A histidine on a loop, with another histidine on a helix and several nonpolar side chains nearby, marks this site on KdsC, the bacterial 3-deoxy-D-manno-octulosonate 8-phosphate phosphatase. Every structure and outcome here is computed, and none rests on a binding measurement.

Target sequence: MIRLLVLDVDGVLTDGGLFYGAEGEQLKRFNVRDGLGIKLLQQAGVTVAIVSGRASPALARRAAELGITELHGGVGDKATVLASLQSRLGIAPAETAAMGDDLPDLALFAGAALRIAPADAEPELIAAAHLVTPRAGGHGAVRDAAQHILMLNGDGDIATRPAALHG

Starting minibinder, 89 residues: SEADGTYYDIREGDSLAEKSLANTLNQVAARLRNGIGDPARNAAKMLGTLERARPILAEEGSTNPRIYRFLDALERRFGPELDAARRAR

The predicted pose of the binder on its target:
Amino acid sequence: MIRLLVLDVDGVLTDGGLFYGAEGEQLKRFNVRDGLGIKLLQQAGVTVAIVSGRASPALARRAAELGITELHGGVGDKATVLASLQSRLGIAPAETAAMGDDLPDLALFAGAALRIAPADAEPELIAAAHLVTPRAGGHGAVRDAAQHILMLNGDGDIATRPAALHG
Amino acid sequence: SEADGTYYDIREGDSLAEKSLANTLNQVAARLRNGIGDPARNAAKMLGTLERARPILAEEGSTNPRIYRFLDALERRFGPELDAARRAR
């Protein structure tokens, strides 16, 4: 049973594009399909967490909308943050899925029994992934991952229901 | 299962890696068999998944003969499509 999905943001929830203004990164583009996928996972009792090397107000706002309480931005050591999160939640690596697109995310894969990469991930991540999603980062890849996890957990009937929770 | 062995009956005791690889391969095999979607894209997906599958299974020390027979059956049944996908690279 997968009980935790840990996500990178840039290149996973987004297409990796950074929108900089004079005051730094001001915007991120998220995909509504991923939002529903996340809500369906949460409805099925799967915790969704974010571990990102970047912090941003846009990310914080989107996480709040989706009811994601495990938001870890500005992380230098993703492996340690994941291990600490797993210990605090009582969730084993054997119950953890990780989704990442680039070399820093191999640290997340090391702590997860299910390794997921979006279609446009870097070759090293694709080679190590158990699932390569049909859609690219920021274009529904997390929705694909959510549907896969729900099917693996035997929650396929939940995968077809609209999200009932507000974030 | 299909009579040609190109459907994997996923079982509770299969590993997460085996389940994930088999689920992907079952879906793309069904699309190729039934002419659903873009055949070149489906063949490329099958080829890429097959190429990752053996190293992943070796990494976890899998001795599951059912998954290995399934991979072999896919290579036999979809050989022409896989050959075309290799040439398209």
């Amino acid at each position: 049973m997968i009980r935790l999905l840990v996500l990178d943001v840039d290149g996973v929830l987004t297409d990796g594009g950074l929108f900089y203004g004079a005051e730094g990164e001001q915007l991120k583009r998220f995909n509504v399909r991923d939002g529903l996928g996340i809500k369906l996972l949460q409805q099925a009792g799967v915790t969704v967490a974010i571990v990102s090397g970047r912090a941003s107000p846009a990310l914080a706002r989107r996480a709040a909308e989706l009811g994601i309480t495990e938001l870890h931005g500005g992380v230098g050591d993703k492996a340690t943050v994941l291990a600490s999160l797993q210990s605090r939640l009582g969730i084993a690596p054997a119950e953890t899925a990780a989704m990442g697109d680039d070399l820093p995310d191999l640290a997340l894969f090391a702590g997860a029994a299910l390794r997921i990469a979006p279609a446009d991930a870097e070759p090293e991540l694709i080679a190590a992934a158990h699932l390569v999603t049909p859609r690219a980062g920021g274009h529904g890849a997390v929705r694909d991952a959510a549907q896969h996890i729900l099917m693996l957990n035997g929650d396929g009937d939940i995968a077809t229901r609209p999200a009932a929770l507000h974030g | 299962s299909e009579a040609d062995g190109t459907y994997y009956d996923i079982r509770e005791g299969d590993s997460l890696a085996e389940k994930s690889l088999a689920n992907t391969l079952n879906q793309v095999a069904a699309r190729l068999r039934n002419g659903i979607g873009d055949p070149a894209r489906n063949a490329a997906k099958m080829l890429g998944t097959l190429e990752r599958a053996r190293p992943i299974l070796a990494e976890e020390g899998s001795t599951n003969p059912r998954i290995y027979r399934f991979l072999d059956a896919l290579e036999r049944r979809f050989g022409p499509e896989l050959d075309a996908a290799r040439r398209a690279r």

Each step makes one or more swaps in the parent, the best design so far. Swapped residues are always the binder's, and target residues are identified as such.

What happens with serine in place of Arg52? This helix 2 arginine hydrogen-bonds to the target backbone at Ile126 and Ala129 and lies against target Ile126, Ala127 and Val132.

Result: A large predicted loss, with no reliable placement of the binder. Serine is probably too short to supply either the bonds or the packing.

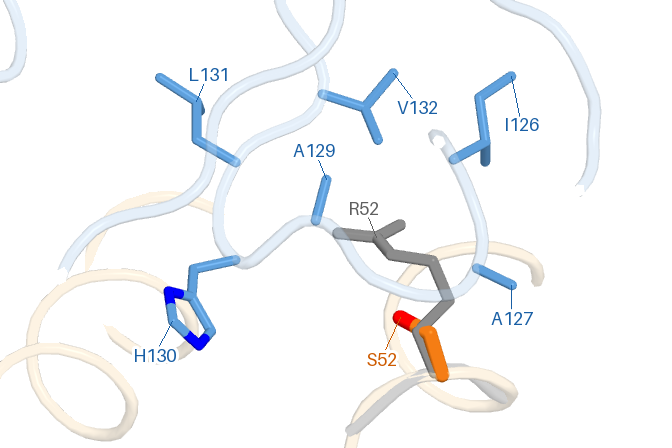
Serine in place of Arg52, overlaid on the parent's pose near target Ile126 and Ala129, with the old side chain gray, the new orange and target residues blue. Throughout, dashed lines are the polar contacts of just the one model drawn; the discussion ignores those that don't recur across predictions.

How about leucine in place of Ala17, isoleucine in place of Thr24 and lysine in place of Glu59? On helix 1, Ala17 meets target His130 and Thr24 grazes target Leu131; on helix 2, Glu59 forms a salt bridge with target Arg115.

Result: The variant is far inferior by the score, and its docking is uncertain. Crowding or charge repulsion could be responsible, but the swaps cannot be separated.

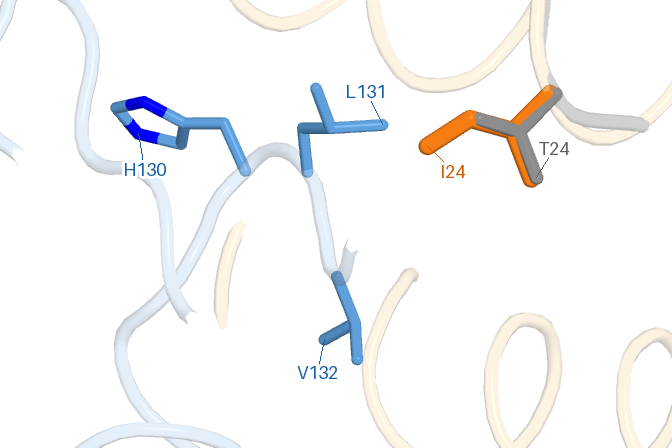
Isoleucine in place of Thr24, overlaid on the parent's pose near target Leu131.

What of asparagine in place of Ser20, which touches target His130 and hydrogen-bonds to target His148 from helix 1?

Result: The swap is predicted to be strongly deleterious, and no dependable complex emerges. The space between the histidines may admit only a small side chain.

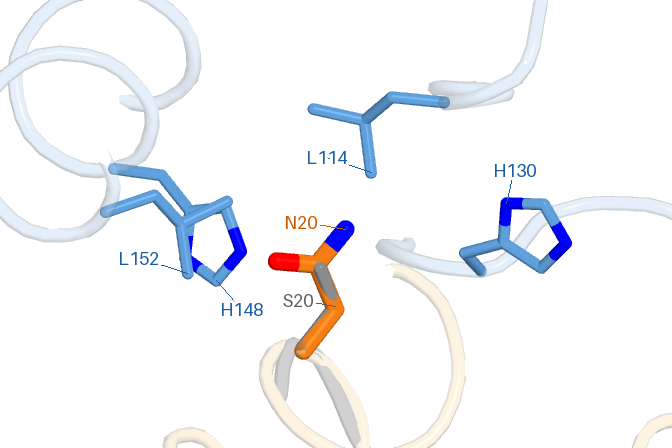
Asparagine in place of Ser20, overlaid on the parent's pose near target His130 and His148.

What follows from isoleucine in place of Asn23, a helix 1 residue resting on target His148?

Result: A predicted gain, giving a new parent. Ile23 reaches target Met151 and Leu152 as well as His148, and a hydrocarbon likely suits this greasy patch better than an amide. Binder Leu16 adds contact with target Leu114, although Ala17 and Ser20 leave target His130 and Arg52 loses its bond to target Ile126.

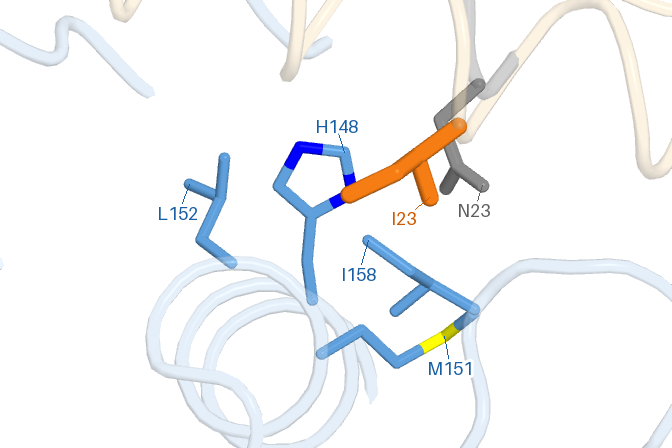
Isoleucine in place of Asn23, beside target His148, Met151 and Leu152.

What about lysine in place of Glu12, arginine in place of Pro55 and glutamate in place of Thr63? Pro55 lies in helix 2, the others in loops, and none touches the target steadily.

Result: Superior by the score, so all three carry forward. Arg55 hydrogen-bonds to the backbone of target Ala127. The binder shifts, bringing Leu21 onto target His130 and parting Glu59 from target Arg115. The new bond may help, as may ridding a helix of proline, but no swap is tested alone.

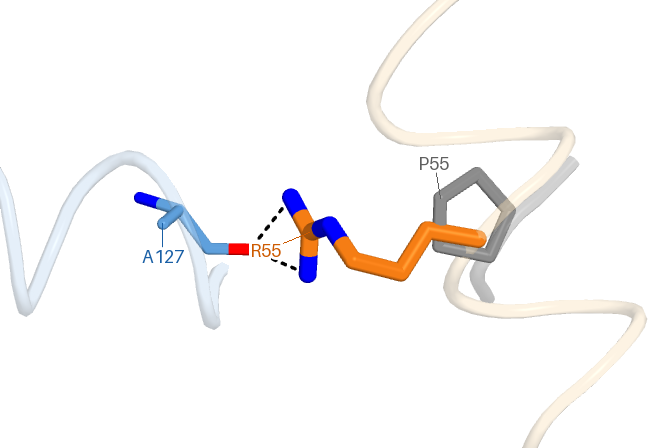
Arginine in place of Pro55, beside target Ala127.

How does tyrosine fare in place of Leu16, which nestles from helix 1 among target Ile2, Ala113, Leu114 and Leu152?

Result: It is predicted to be neutral, and the parent stays. Tyrosine keeps those neighbors and bonds to the backbone of target Met1. The binder shifts, trading contacts elsewhere, so gains and losses may cancel.

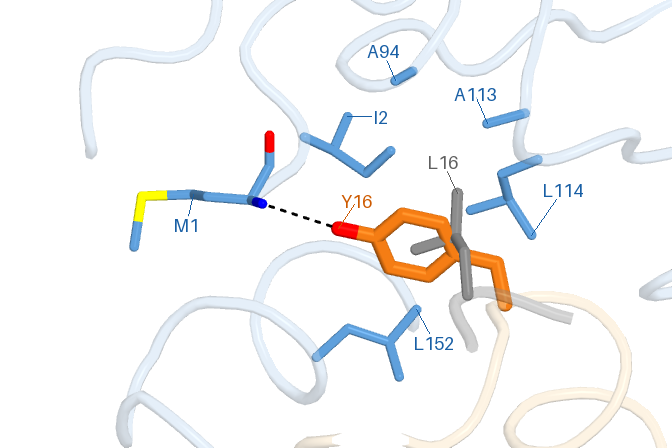
Tyrosine in place of Leu16, among target Met1, Ile2, Leu114 and Leu152.

And glycine in place of Leu16, in that same nonpolar cluster, with valine in place of Arg55, the partner of target Ala127?

Result: The predicted loss is large. Gly16 only brushes target Leu152, Val55 makes no lasting contact, and binder Lys19 and Leu21 lose their packing. Emptying the cluster is a plausible cause, though valine may contribute.

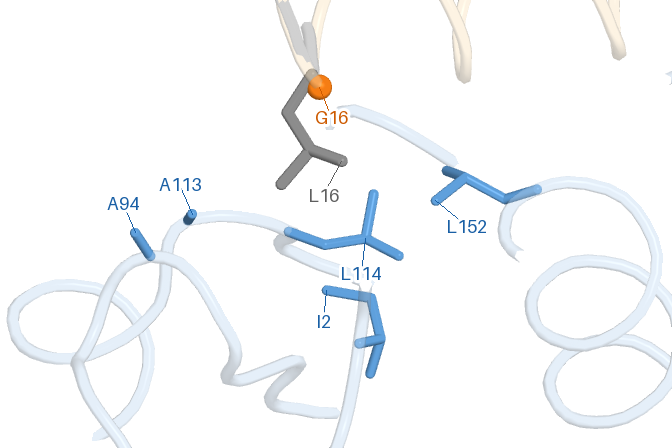
Glycine in place of Leu16, near target Ile2, Ala113, Leu114 and Leu152.

What comes of glutamine in place of Tyr7, valine in place of Leu21 and aspartate in place of Lys45? Loop residue Tyr7 has no steady partner, Leu21 leans on target His130, and Lys45 on helix 2 bonds to the backbone of target Val132.

Result: Level with the parent by the score, and not kept. None of the new residues holds a contact. As the binder shifts, Arg55 takes over Arg52's bond to target Ala129 and Glu59 rejoins target Arg115, perhaps compensating.

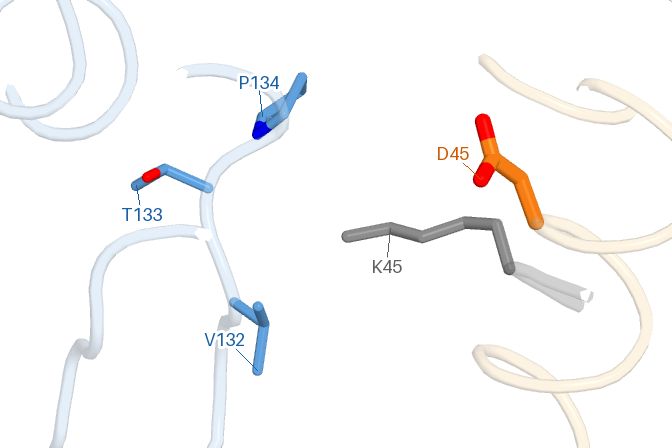
Aspartate in place of Lys45, near target Val132 and Pro134.

What does arginine do in place of Gln27, which lies against target Leu165 from helix 1?

Result: Little change is predicted, and the parent stands. Arginine merely skims target Pro134, suggesting that this position contributes little.

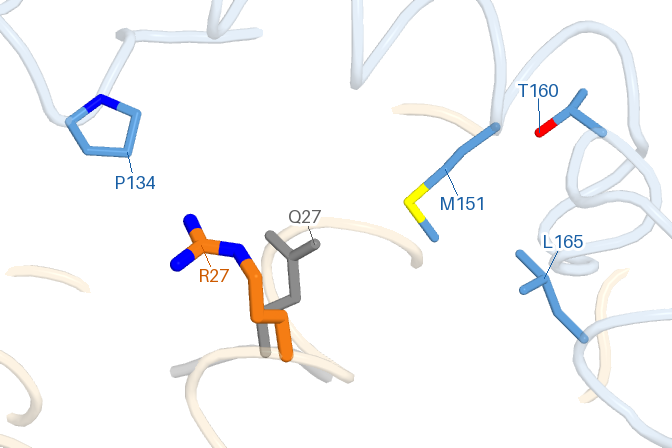
Arginine in place of Gln27, near target Pro134 and Leu165.

How about methionine in place of Thr24, tyrosine in place of Ala30 and serine in place of Arg52? On helix 1, Thr24 grazes target Leu131 and His148, and Ala30 meets target Leu165. Arg52 engages target Ala127, Ala129 and Val132.

Result: Far inferior by the score. In a shifted pose, Met24 packs against target Leu131 and Tyr30 against target His166, but Ser52 holds nothing. Losing the arginine is the likeliest cause, given its cost when swapped alone.

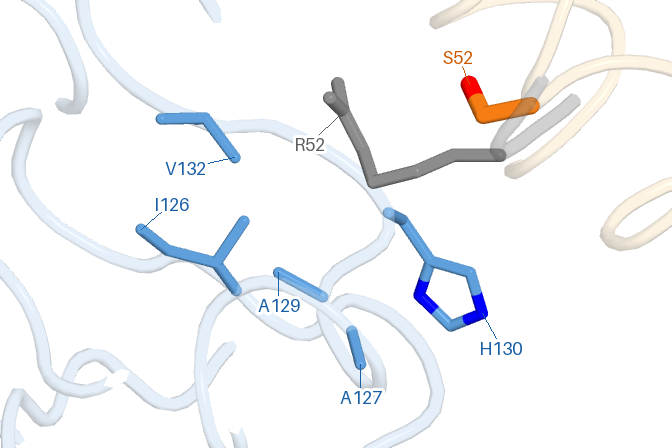
Serine in place of Arg52, near target Ala127, Ala129 and Val132.

What happens with arginine in place of Asn34, a helix 1 residue in faint contact with target Gly167?

Result: The swap is predicted to be neutral and is set aside. Arginine finds no steady partner, probably because it sits at the interface's edge.

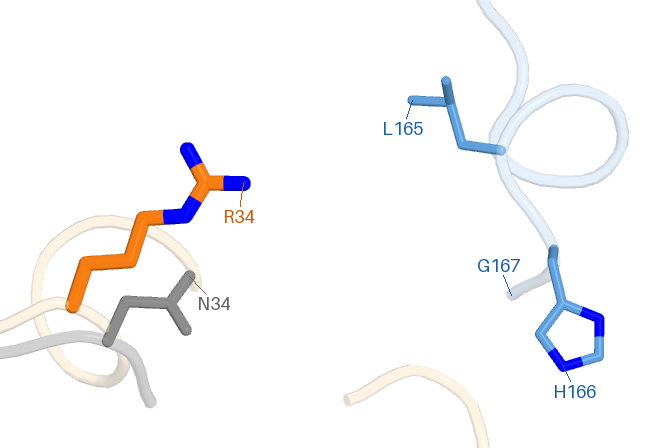
Arginine in place of Asn34, near target His166 and Gly167.

What of leucine in place of Gln27, beside target Leu165, with aspartate in place of Glu60, which hydrogen-bonds to target His130 from helix 2?

Result: Neither gain nor loss is predicted, so the parent remains. Leucine preserves the packing, while the shorter aspartate drops a bond that appears dispensable.

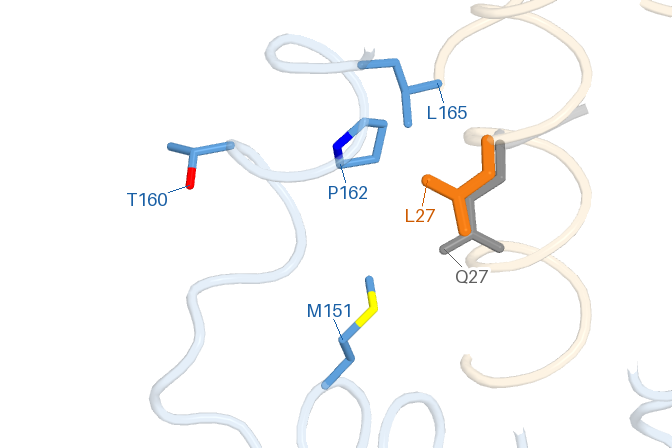
Leucine in place of Gln27, near target Met151 and Leu165.

How do phenylalanine in place of Leu21 and serine in place of Lys45 fare? The old residues contact target His130 and the backbone of target Val132, respectively.

Result: The pair is predicted to be beneficial and enters the parent. Phe21 lies against target His130, which binder Ile56 no longer packs against. Ser45 has no steady contact, but binder Arg41 now bonds to the backbone of target Pro134. An aromatic ring may suit the flat histidine, though neither swap can claim sole credit.

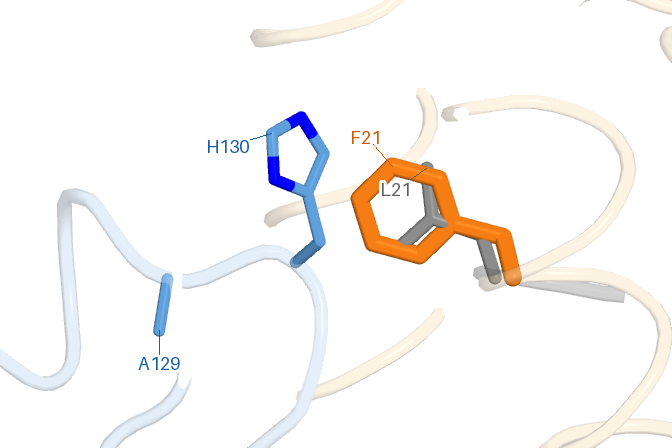
Phenylalanine in place of Leu21, beside target Ala129 and His130.

What about glutamate in place of Lys12, tyrosine in place of Ser45 and proline in place of Arg55? Of these, only Arg55 steadily touches the target, at its Ala127.

Result: A tie by the score, leaving the parent unchanged. Glu12 and Pro55 have no steady partners, but Tyr45 bonds to the backbone of target Val132 and rests on target Pro134, while Arg52 adds packing with target Ile126. These contacts may offset the lost bond.

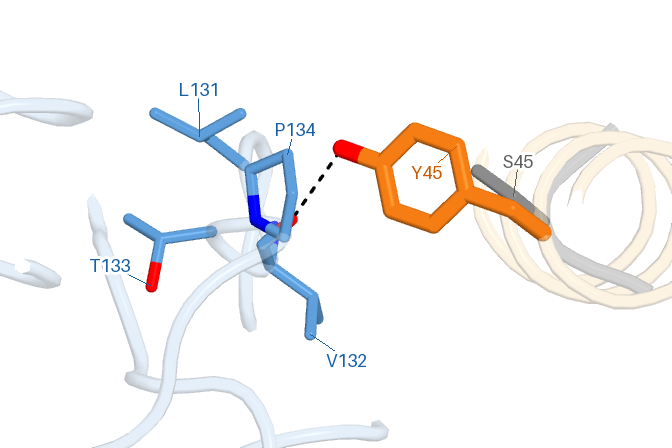
Tyrosine in place of Ser45, beside target Val132 and Pro134.

What follows from serine in place of Thr24 and aspartate in place of Glu60? Thr24 brushes target Leu131 and His148, while Glu60 now pairs with target Arg115 as well as His130.

Result: Predicted to be neutral, and not carried forward. Serine keeps the light contacts and aspartate loses both partners, suggesting that these polar links add little.

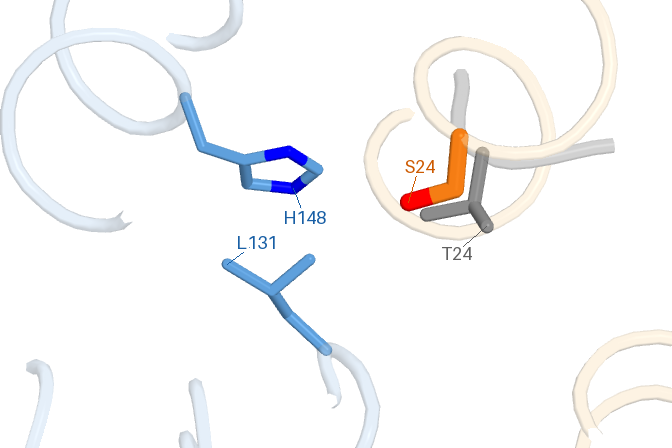
Serine in place of Thr24, near target Leu131 and His148.

What comes of phenylalanine in place of Leu16, glutamine in place of Ile23 and glutamate in place of Ile56? The first two cover the nonpolar surface around target Leu152; Ile56, on helix 2, skims target Arg115 and Ala127 through His130.

Result: A large predicted loss, with no trustworthy pose. Since position 16 tolerates tyrosine, the two polar replacements are likelier causes than phenylalanine, though none is isolated.

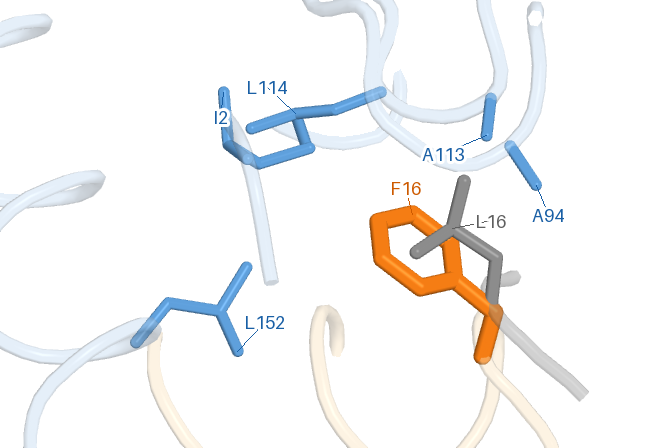
Phenylalanine in place of Leu16, near target Ile2, Leu114 and Leu152.

The best design, far superior to the start by the score and confidently modelled, carries Lys12, Phe21, Ile23, Ser45, Arg55 and Glu63.

Its sequence: SEADGTYYDIRKGDSLAEKSFAITLNQVAARLRNGIGDPARNAASMLGTLERARRILAEEGSENPRIYRFLDALERRFGPELDAARRAR

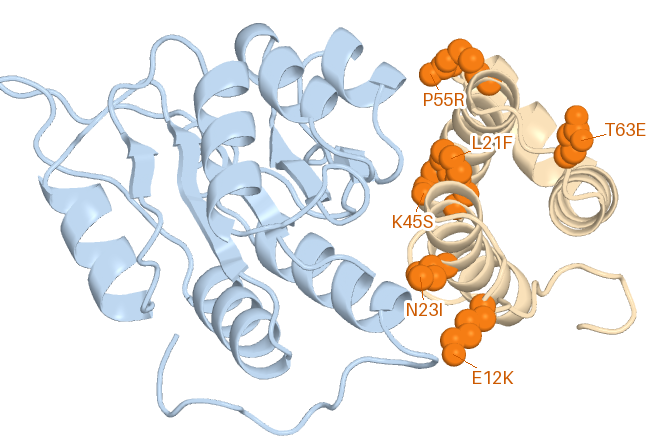
The final complex, target pale blue and binder pale orange, with side chains that differ from the start as orange spheres.

What, then, does this target want? On binder helix 1, the predictions favor a sizable hydrophobic residue at 16 and isoleucine at 23, covering the surface around target Leu152, with a small serine at 20 bonding to target His148. On helix 2, they favor the long Arg52 reaching the target backbone. Phe21 against target His130 and Arg55 at target Ala127 belong to favored combinations, while binder positions 27, 34, 45 and 60 accept the replacements tried. The predictions argue against shortening Arg52 or enlarging Ser20 and, less directly, against stripping the side chain from 16 or making 23 polar.